Target, a HicB-like antitoxin domain-containing protein (possibly a single domain of it): MIELEYSLIIEATEEPDYFGFYSPDLEGFTGIGHSVEDCLYKAKWGMIEHVDLLKEQGLPVPPKNPDPKIIIQNEQRLESVTS

Starting binder, a 126-residue nanobody: EVQLVESGGGLVQPGGSLRLSCAASGRSISRYLLAWYRQAPGKGRELVAGISVFGRTFYADSVKGRFTISRDNAKNTLYLQMNSLRPEDTAVYYCAAAEETGGLVILFRPEYFDYWGQGTLVTVSS

Backbone model:
């Protein structure tokens, strides 16, 4: 079982090997994975790296989420300038 | 392998608006994380805005509410709408693209970006 310190949203697409992910707890944390398992793996290590980079830059580290969620949902295309 | 070319820079008055474009060729940008960076004279490159492959946007605090990043995958183009421009926005603006994005930080650290344009100059001056 993967335990995360922050919530993770995994976005599934119609393509079987293409997933997005982000965290509502970590501004600017986003990535791409080839499966749910790949997203979880990348998110686990990516969150550690994200926090380490915040510390390195002297920026505030968001407090650990006391009840982190892992949610899988359909992709949600946000704002676009396409006509 | 993807090539990026910025356009739309120029001289503008404080309070004015500009729209930058970044045309991509070679490959579709639909699976890239994209960003705008800028570099003022004598300073390092700093993130202005980023947009994920699914359209989630991130902005530097200095431009929030004034700048809007967007992408048009069908036209293979990234945009930056800049409103309420200030003299401190004067810089060379670069577009950047990253194919692999696991572990991105809040500011889209420039080491994560594989492809860069050559830049377009924006000057905000009375």
């Amino acid at each position: 079982m993967i335990e995360l310190e922050y919530s993770l949203i995994i976005e599934a697409t119609e393509e079987p090997d293409y997933f997005g992910f982000y965290s509502p707890d970590l501004e600017g944390f986003t990535g791409i994975g080839h499966s749910v398992e790949d997203c979880l793996y990348k998110a686990k290590w990516g969150m550690i790296e994200h926090v380490d980079l915040l510390k390195e830059q002297g920026l505030p580290v968001p407090p650990k989420n006391p009840d982190p969620k892992i949610i899988i949902q359909n992709e949600q295309r946000l704002e676009s300038v396409t006509s | 392998e993807v090539q990026l070319v910025e356009s739309g820079g120029g001289l503008v008055q404080p309070g004015g608006s500009l729209r930058l474009s970044c045309a991509a060729s070679g490959r579709s940008i639909s699976r890239y994380l994209l960003a705008w960076y800028r570099q003022a004279p004598g300073k390092g490159r700093e993130l202005v805005a980023g947009i994920s492959v699914f359209g989630r946007t991130f902005y530097a605090d200095s431009v929030k509410g004034r700048f809007t990043i967007s992408r048009d995958n069908a036209k293979n183009t990234l945009y930056l709408q800049m409103n309420s421009l200030r003299p401190e926005d004067t810089a060379v603006y670069y577009c950047a693209a990253a194919e692999e994005t696991g572990g991105l930080v809040i500011l889209f650290r420039p080491e994560y970006f594989d492809y860069w344009g050559q830049g377009t100059l924006v000057t905000v001056s009375s």

The site spans strands, loops and a helical surface of the target. In the starting design, CDR1's Arg31 forms a salt bridge with target Glu15, CDR2's Phe54 lies over a patch around target Tyr18, and CDR3 reaches target Glu49, His50 and Leu53. Numbering is sequential along each chain, and residues belong to the binder unless marked as the target's. Each variant is built on the best design so far, called the parent. All structures and binding effects here are computed, not measured.

Q: Does the Ile51→Met variant outperform the parent at binding?

A: No, they are predicted to perform alike, and the parent stays. Neither hydrophobic side chain holds a steady contact with the target from this CDR2 position. Elsewhere, Arg109 switches its salt bridge from target Glu56 to target Glu49, with no evident net benefit.

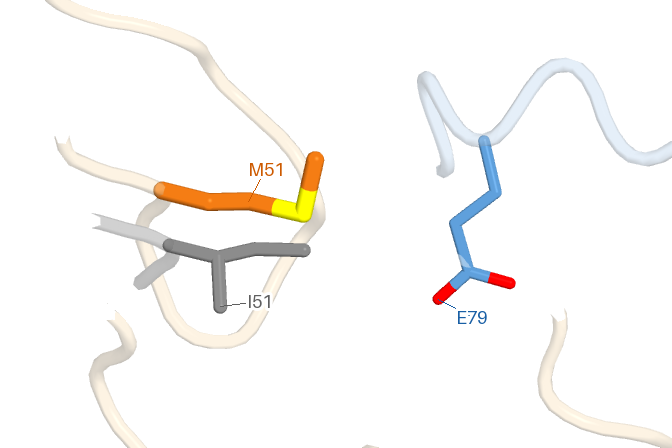
Ile51→Met beside target Glu79, with the old side chain gray, the new one orange and the target residue blue. Dashes in these pictures mark polar contacts in a single prediction; the description keeps to bonds found in a majority of the models.

Q: What does Thr101→Asp do to affinity for the target?

A: It raises predicted affinity, and this variant becomes the parent. Thr101 in CDR3 has no steady partner, while Asp101 just grazes target His34. A carboxylate may sit favorably near histidine, but so light a contact hardly explains the gain. Arg109 again moves from target Glu56 to target Glu49, a switch that brings no improvement with Ile51→Met.

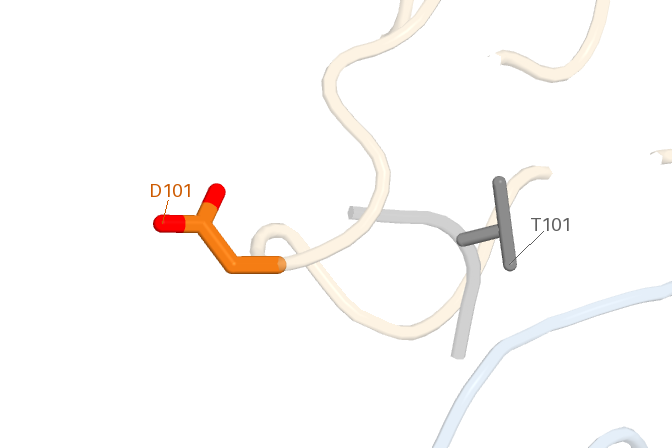
Thr101→Asp, with the old binder laid onto the new pose and no target residue near enough to draw.

Q: Do Arg31→Trp and Phe54→Ile make this nanobody a better binder?

A: No, they are predicted to make it a worse one. Arg31 pairs with target Glu15 and rests against target Tyr18, whereas uncharged Trp31 keeps neither contact. The smaller Ile54 still meets target Glu11 and Gly20 but gives up target Thr13, Tyr18 and Glu75. Gly102 gains a backbone hydrogen bond to target Lys42, apparently too little to compensate. Either change could be responsible.

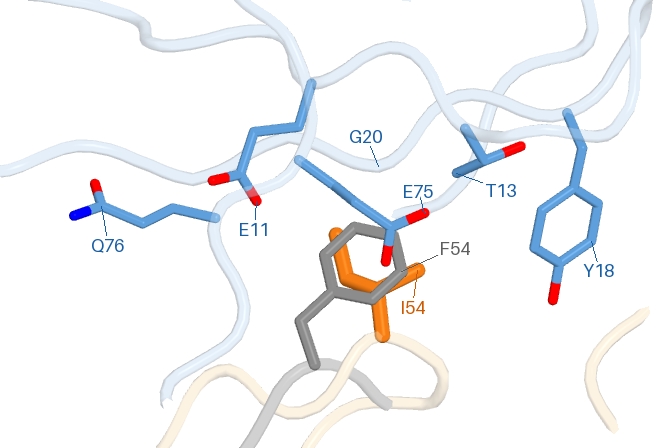
Phe54→Ile among target Glu11, Thr13, Tyr18, Gly20 and Glu75.

Q: Would the variant with Val53→Ala and Gly102→Pro bind better or worse than the parent?

A: Better, by prediction, and both changes carry forward. Position 53 in CDR2 only brushes target Tyr18 before and after, and Pro102 in CDR3 adds a faint contact with target Thr30. The binder shifts, bringing Phe54 against target Phe19 and Ile32, while Gly103 loses its backbone hydrogen bond with target Ile32. A smaller residue 53 may let Phe54 settle, or proline may stiffen CDR3, but the two effects cannot be separated.

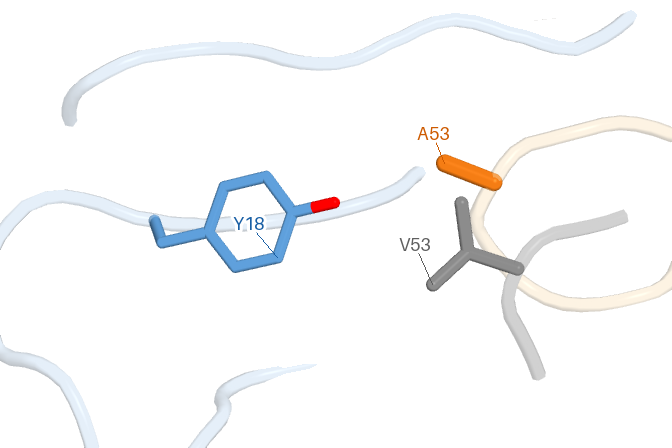
Val53→Ala next to target Tyr18.

Q: Does the variant with Leu33→Ala and Leu104→Gly outperform the parent?

A: No, it is predicted to underperform by a wide margin. Position 33 in CDR1 has no steady target contact in either design. In CDR3, Leu104 lies against target Gly28 and Thr30, while glycine offers only a backbone hydrogen bond to the latter, and the pose moves. Lost hydrophobic packing is a plausible cause, though Ala33 may contribute indirectly.

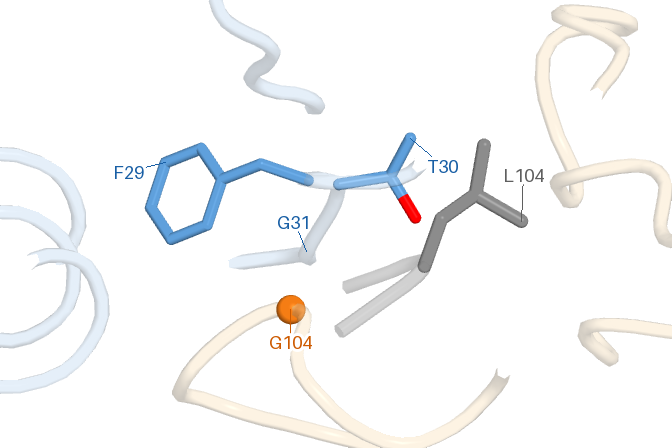
Leu104→Gly near target Phe29, Thr30 and Gly31, with the old binder laid onto the new pose.

Q: What do Ser30→Gln and Glu100→Ser do to affinity?

A: They raise computed affinity, giving a new parent. Ser30 in CDR1 skims target Tyr18 and Glu100 in CDR3 skims target Ile32, yet neither replacement has a steady contact. The benefit may come from the accompanying shift: Gly103 regains its backbone hydrogen bond with target Ile32, Leu104 reaches target Phe21, and Phe58 returns to target Gly28. Contacts with target Ser80 and a hydrogen bond to target Tyr22 are given up. Neither change can be credited alone.

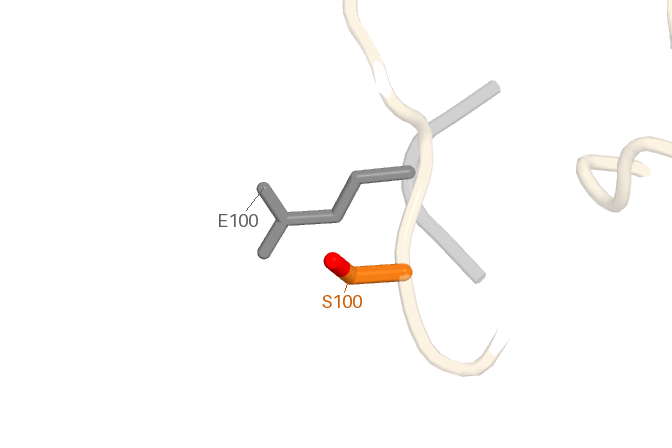
Glu100→Ser, with the old binder laid onto the new pose and no target residue close enough to show.

Q: Do Phe58→Asn and Val105→Gly make the parent a better binder?

A: No, the prediction is a far worse one. Phe58 in CDR2 covers target Glu27 and Gly28, but the smaller, polar asparagine meets only the glutamate. Gly105 in CDR3 keeps the backbone hydrogen bond with target Thr30 and loses valine's packing there. The binder moves, and Gly103, Leu104 and Ile106 also lose contacts. Valine favors an extended backbone, so glycine may loosen this whole stretch.

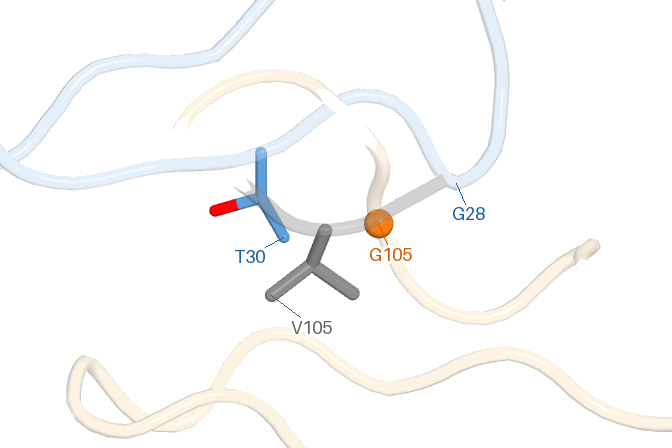
Val105→Gly beside target Gly28 and Thr30.

Q: Would the Ala53→Trp variant bind better or worse than the parent?

A: Much worse, as modelled. Alanine only brushes target Tyr18, while tryptophan presses against target Gly31 and Ile32. The pose changes, however, and Asp101, Val105 and Leu107 lose their packing against target Ile32, Thr30 and His50, respectively. The bulky ring seems to gain its own contacts at the expense of CDR3's.

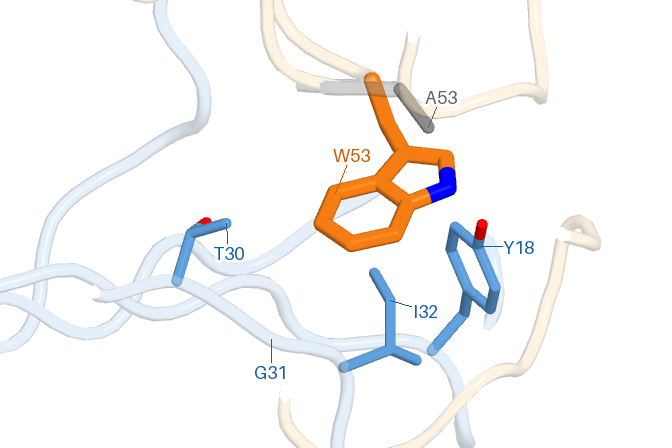
Ala53→Trp with target Tyr18, Thr30, Gly31 and Ile32.

Q: Does the variant with Phe54→Thr and Val105→Leu outperform the parent?

A: No, its predicted binding falls far short. Phe54 spans target Glu11, Thr13, Tyr18, Phe19, Gly20, Ile32 and Glu75. Threonine keeps only the glutamates, adding a hydrogen bond to target Glu11. In the shifted pose, Leu105 retains the backbone bond with target Thr30 but not the packing. A new polar bond probably cannot replace the ring's broad surface, although leucine may share the blame.

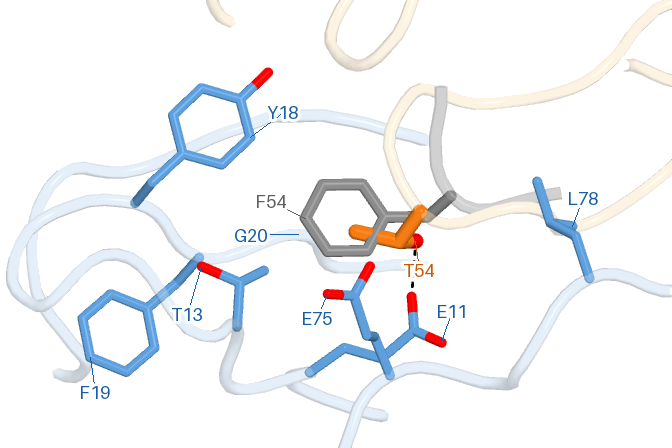
Phe54→Thr among target Glu11, Thr13, Tyr18, Phe19, Gly20 and Glu75.

Q: What does Arg109→His do to affinity?

A: It lowers predicted affinity sharply. Both side chains reach from CDR3 to target Leu53, but only arginine forms a salt bridge with target Glu49. Histidine is shorter and mostly neutral, so this single change suggests that reach and positive charge matter here. Phe54, Asp101 and Val105 also lose some packing.

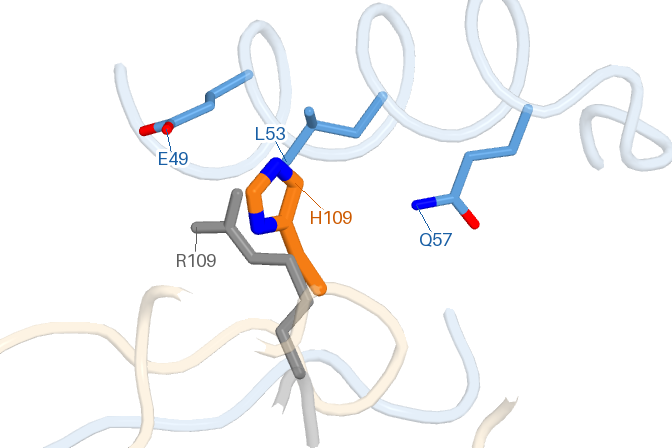
Arg109→His facing target Glu49, Leu53 and Gln57.

Q: Do Phe54→Tyr and Ile106→Leu make this a better binder?

A: No, it is expected to be far worse. Tyr54 hydrogen-bonds to target Glu11 and meets target Gly20 and Tyr22, but leaves much of phenylalanine's patch. Ile106 in CDR3 sits against target Glu49 and His50, whereas leucine merely grazes target Leu53 in an altered pose. An added hydroxyl and a relocated branch are modest differences, which suggests a close fit at one or both positions.

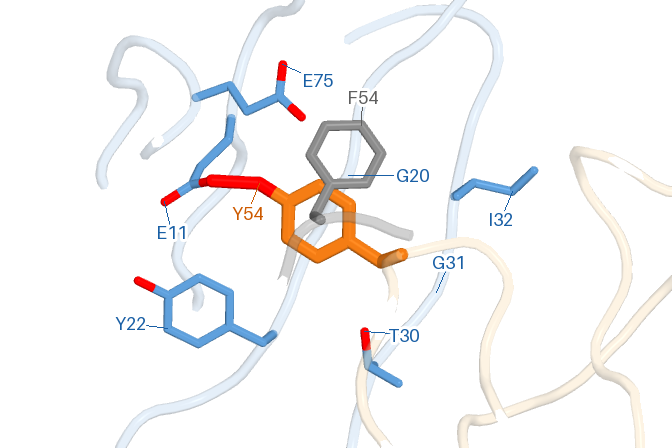
Phe54→Tyr with target Glu11, Gly20, Tyr22, Ile32 and Glu75.

Q: Would the Arg31→His variant bind better or worse than the parent?

A: Far worse, according to the prediction. Arg31 supplies the salt bridge to target Glu15 and lies against target Tyr18. The variant cannot be placed reliably on the target, so histidine's contacts are unknown. A need for a long, positive side chain would fit both this result and the earlier Trp31 variant.

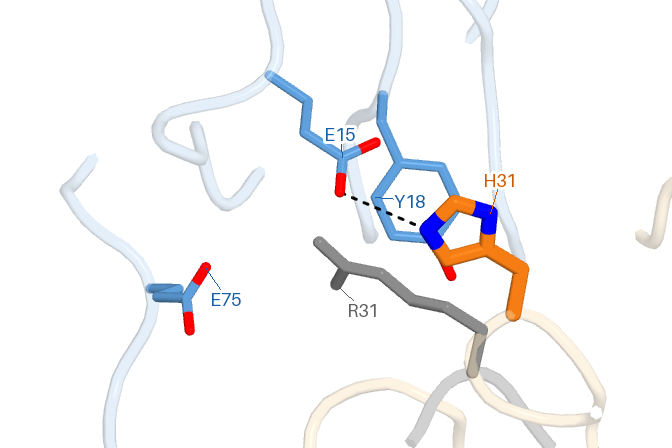
Arg31→His with target Glu15, Tyr18 and Glu75.

Q: Does the variant with Gly103→Ser and Ile106→Tyr outperform the parent?

A: No, it is predicted to underperform badly. Gly103's backbone hydrogen bond with target Ile32 gives way to a glancing contact between serine and target Lys42. Tyr106 leaves target Glu49 and His50 and only skims target Thr30. The binder shifts, and Phe54 and Asp101 come off target Ile32 too. Added bulk at either position may keep CDR3 from lying along the target's strand.

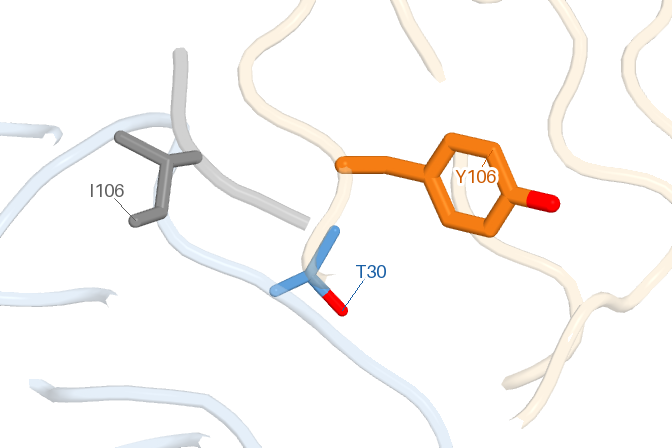
Ile106→Tyr near target Thr30, with the old binder laid onto the new pose.

Q: What do Asp101→Asn and Leu107→Asp do to affinity?

A: They greatly lower computed affinity. In the parent, Asp101 rests on target Ile32, while Leu107 in CDR3 nestles against target His50 and Leu53 and pairs its backbone with target Gly28. No dependable pose emerges for the variant. Burying a charge in leucine's place could be costly, but so could removing the charge at 101.

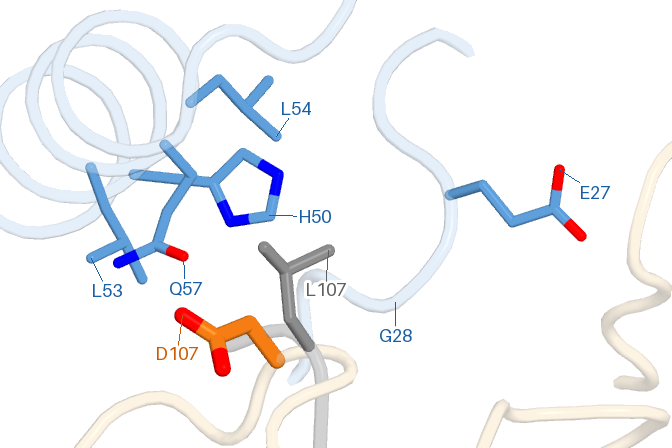
Leu107→Asp with target Gly28, His50, Leu53 and Leu54.

Q: Do Arg56→Phe and Asp101→Leu make the nanobody a better binder?

A: No, a much worse one is predicted. The parent's Arg56, in CDR2, leans on target Tyr22, and its Asp101 on target Ile32. Both changes swap a charged side chain for a hydrophobic one, but the variant's placement is too uncertain for contacts to explain the loss.

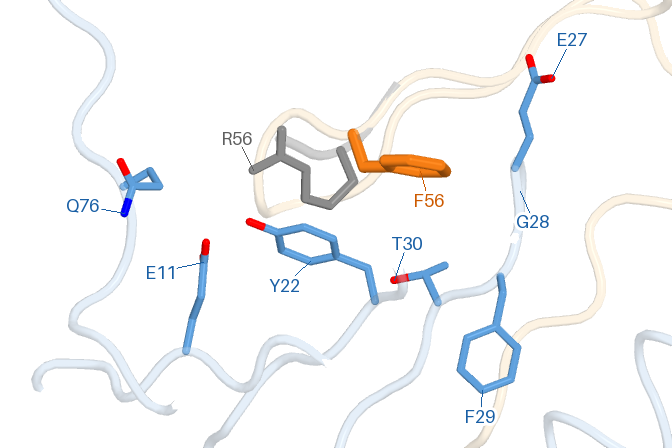
Arg56→Phe with target Glu11, Tyr22, Glu27 and Thr30.

Q: Would the variant with Gly55→Asn and Leu107→Thr bind better or worse than the parent?

A: Far worse, as computed. Gly55 in CDR2 has no steady partner, and asparagine adds only light contact with target Ser80 and Val81. Thr107 loses the backbone bond with target Gly28 and merely brushes the helix where leucine packs. The pose shifts, also breaking Gly103's bond with target Ile32. Threonine may be too short and polar to anchor the loop, though Asn55 could matter too.

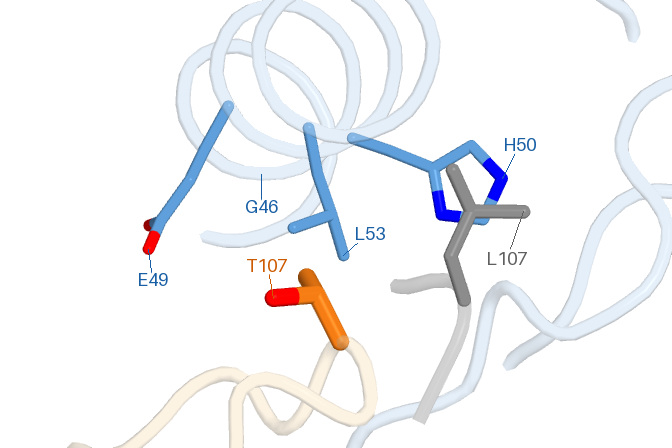
Leu107→Thr by target Gly46, Glu49, His50 and Leu53, with the old binder laid onto the new pose.

Q: Does the variant with Asp101→Tyr and Ile106→Gly outperform the parent?

A: No, its modelled binding is much weaker. Tyrosine puts a large ring where aspartate meets target Ile32, and glycine removes the side chain that lies against target Glu49 and His50. Either could disrupt the fit, but without a trustworthy pose the cause stays open.

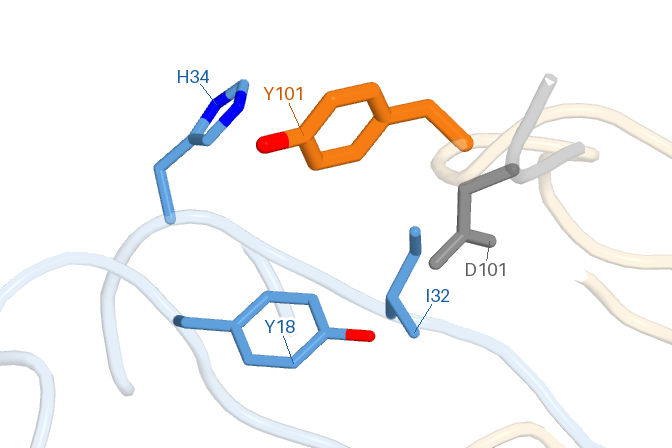
Asp101→Tyr with target Tyr18, Ile32 and His34.

Q: What do Asp101→Val and Gly103→Ile do to affinity?

A: They lower predicted affinity steeply. Val101 trades aspartate's packing against target Ile32 for a faint touch on target Gly31. Ile103 reaches target Gly46 but lacks glycine's backbone hydrogen bond with target Ile32. As with Ser103, a side chain here may interfere with backbone pairing, although neither variant isolates that effect.

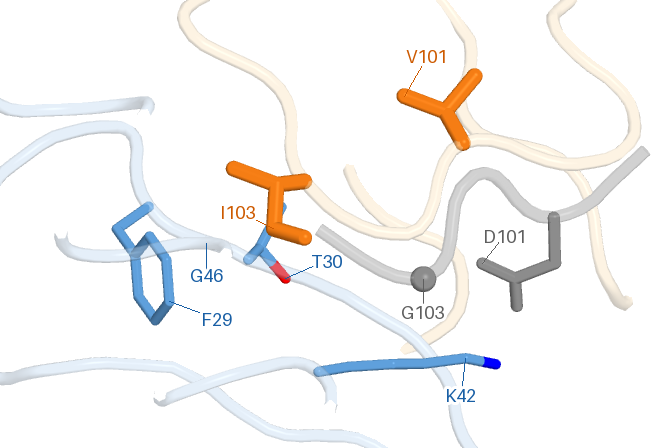
Gly103→Ile and Asp101→Val with target Phe29, Thr30, Lys42 and Gly46, the old binder laid onto the new pose.

The best design carries Ser30→Gln, Val53→Ala, Glu100→Ser, Thr101→Asp and Gly102→Pro. It is predicted to bind far better than the starting design, with moderate confidence in the modelled interface.

Its sequence: EVQLVESGGGLVQPGGSLRLSCAASGRSIQRYLLAWYRQAPGKGRELVAGISAFGRTFYADSVKGRFTISRDNAKNTLYLQMNSLRPEDTAVYYCAAAESDPGLVILFRPEYFDYWGQGTLVTVSS

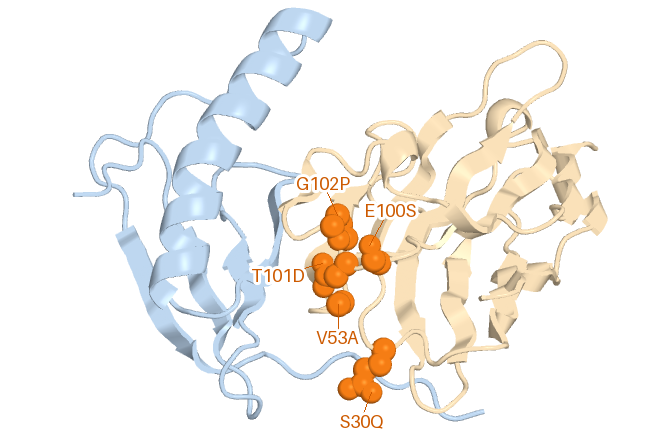
The whole final complex, with the target pale blue, the binder pale orange and side chains that differ from the start as orange spheres.

Against this target, the predictions favor a CDR3 that runs along the target's backbone, with Gly103, Val105 and Leu107 hydrogen-bonded to target Ile32, Thr30 and Gly28, respectively. Hydrophobic side chains fill in around those bonds: Leu104 against target Phe21 and Phe29, Val105 and Phe108 against target Thr30, and Ile106 and Leu107 against the helix around target His50. In CDR2, they favor phenylalanine at 54 for broad coverage and at 58 over target Glu27 and Gly28. These preferences rest on modelled contacts and paired changes, so each is tentative.

Single changes give clearer evidence for arginine at 31 and 109, facing target Glu15 and Glu49, for aspartate over threonine at 101, and for alanine over tryptophan at 53. The predictions argue against losing those charges, adding bulk at 53 or 103, or shrinking, reshaping or making polar the hydrophobic run from 104 to 107. They favor keeping that core intact and varying nearby residues that touch the target lightly or not at all.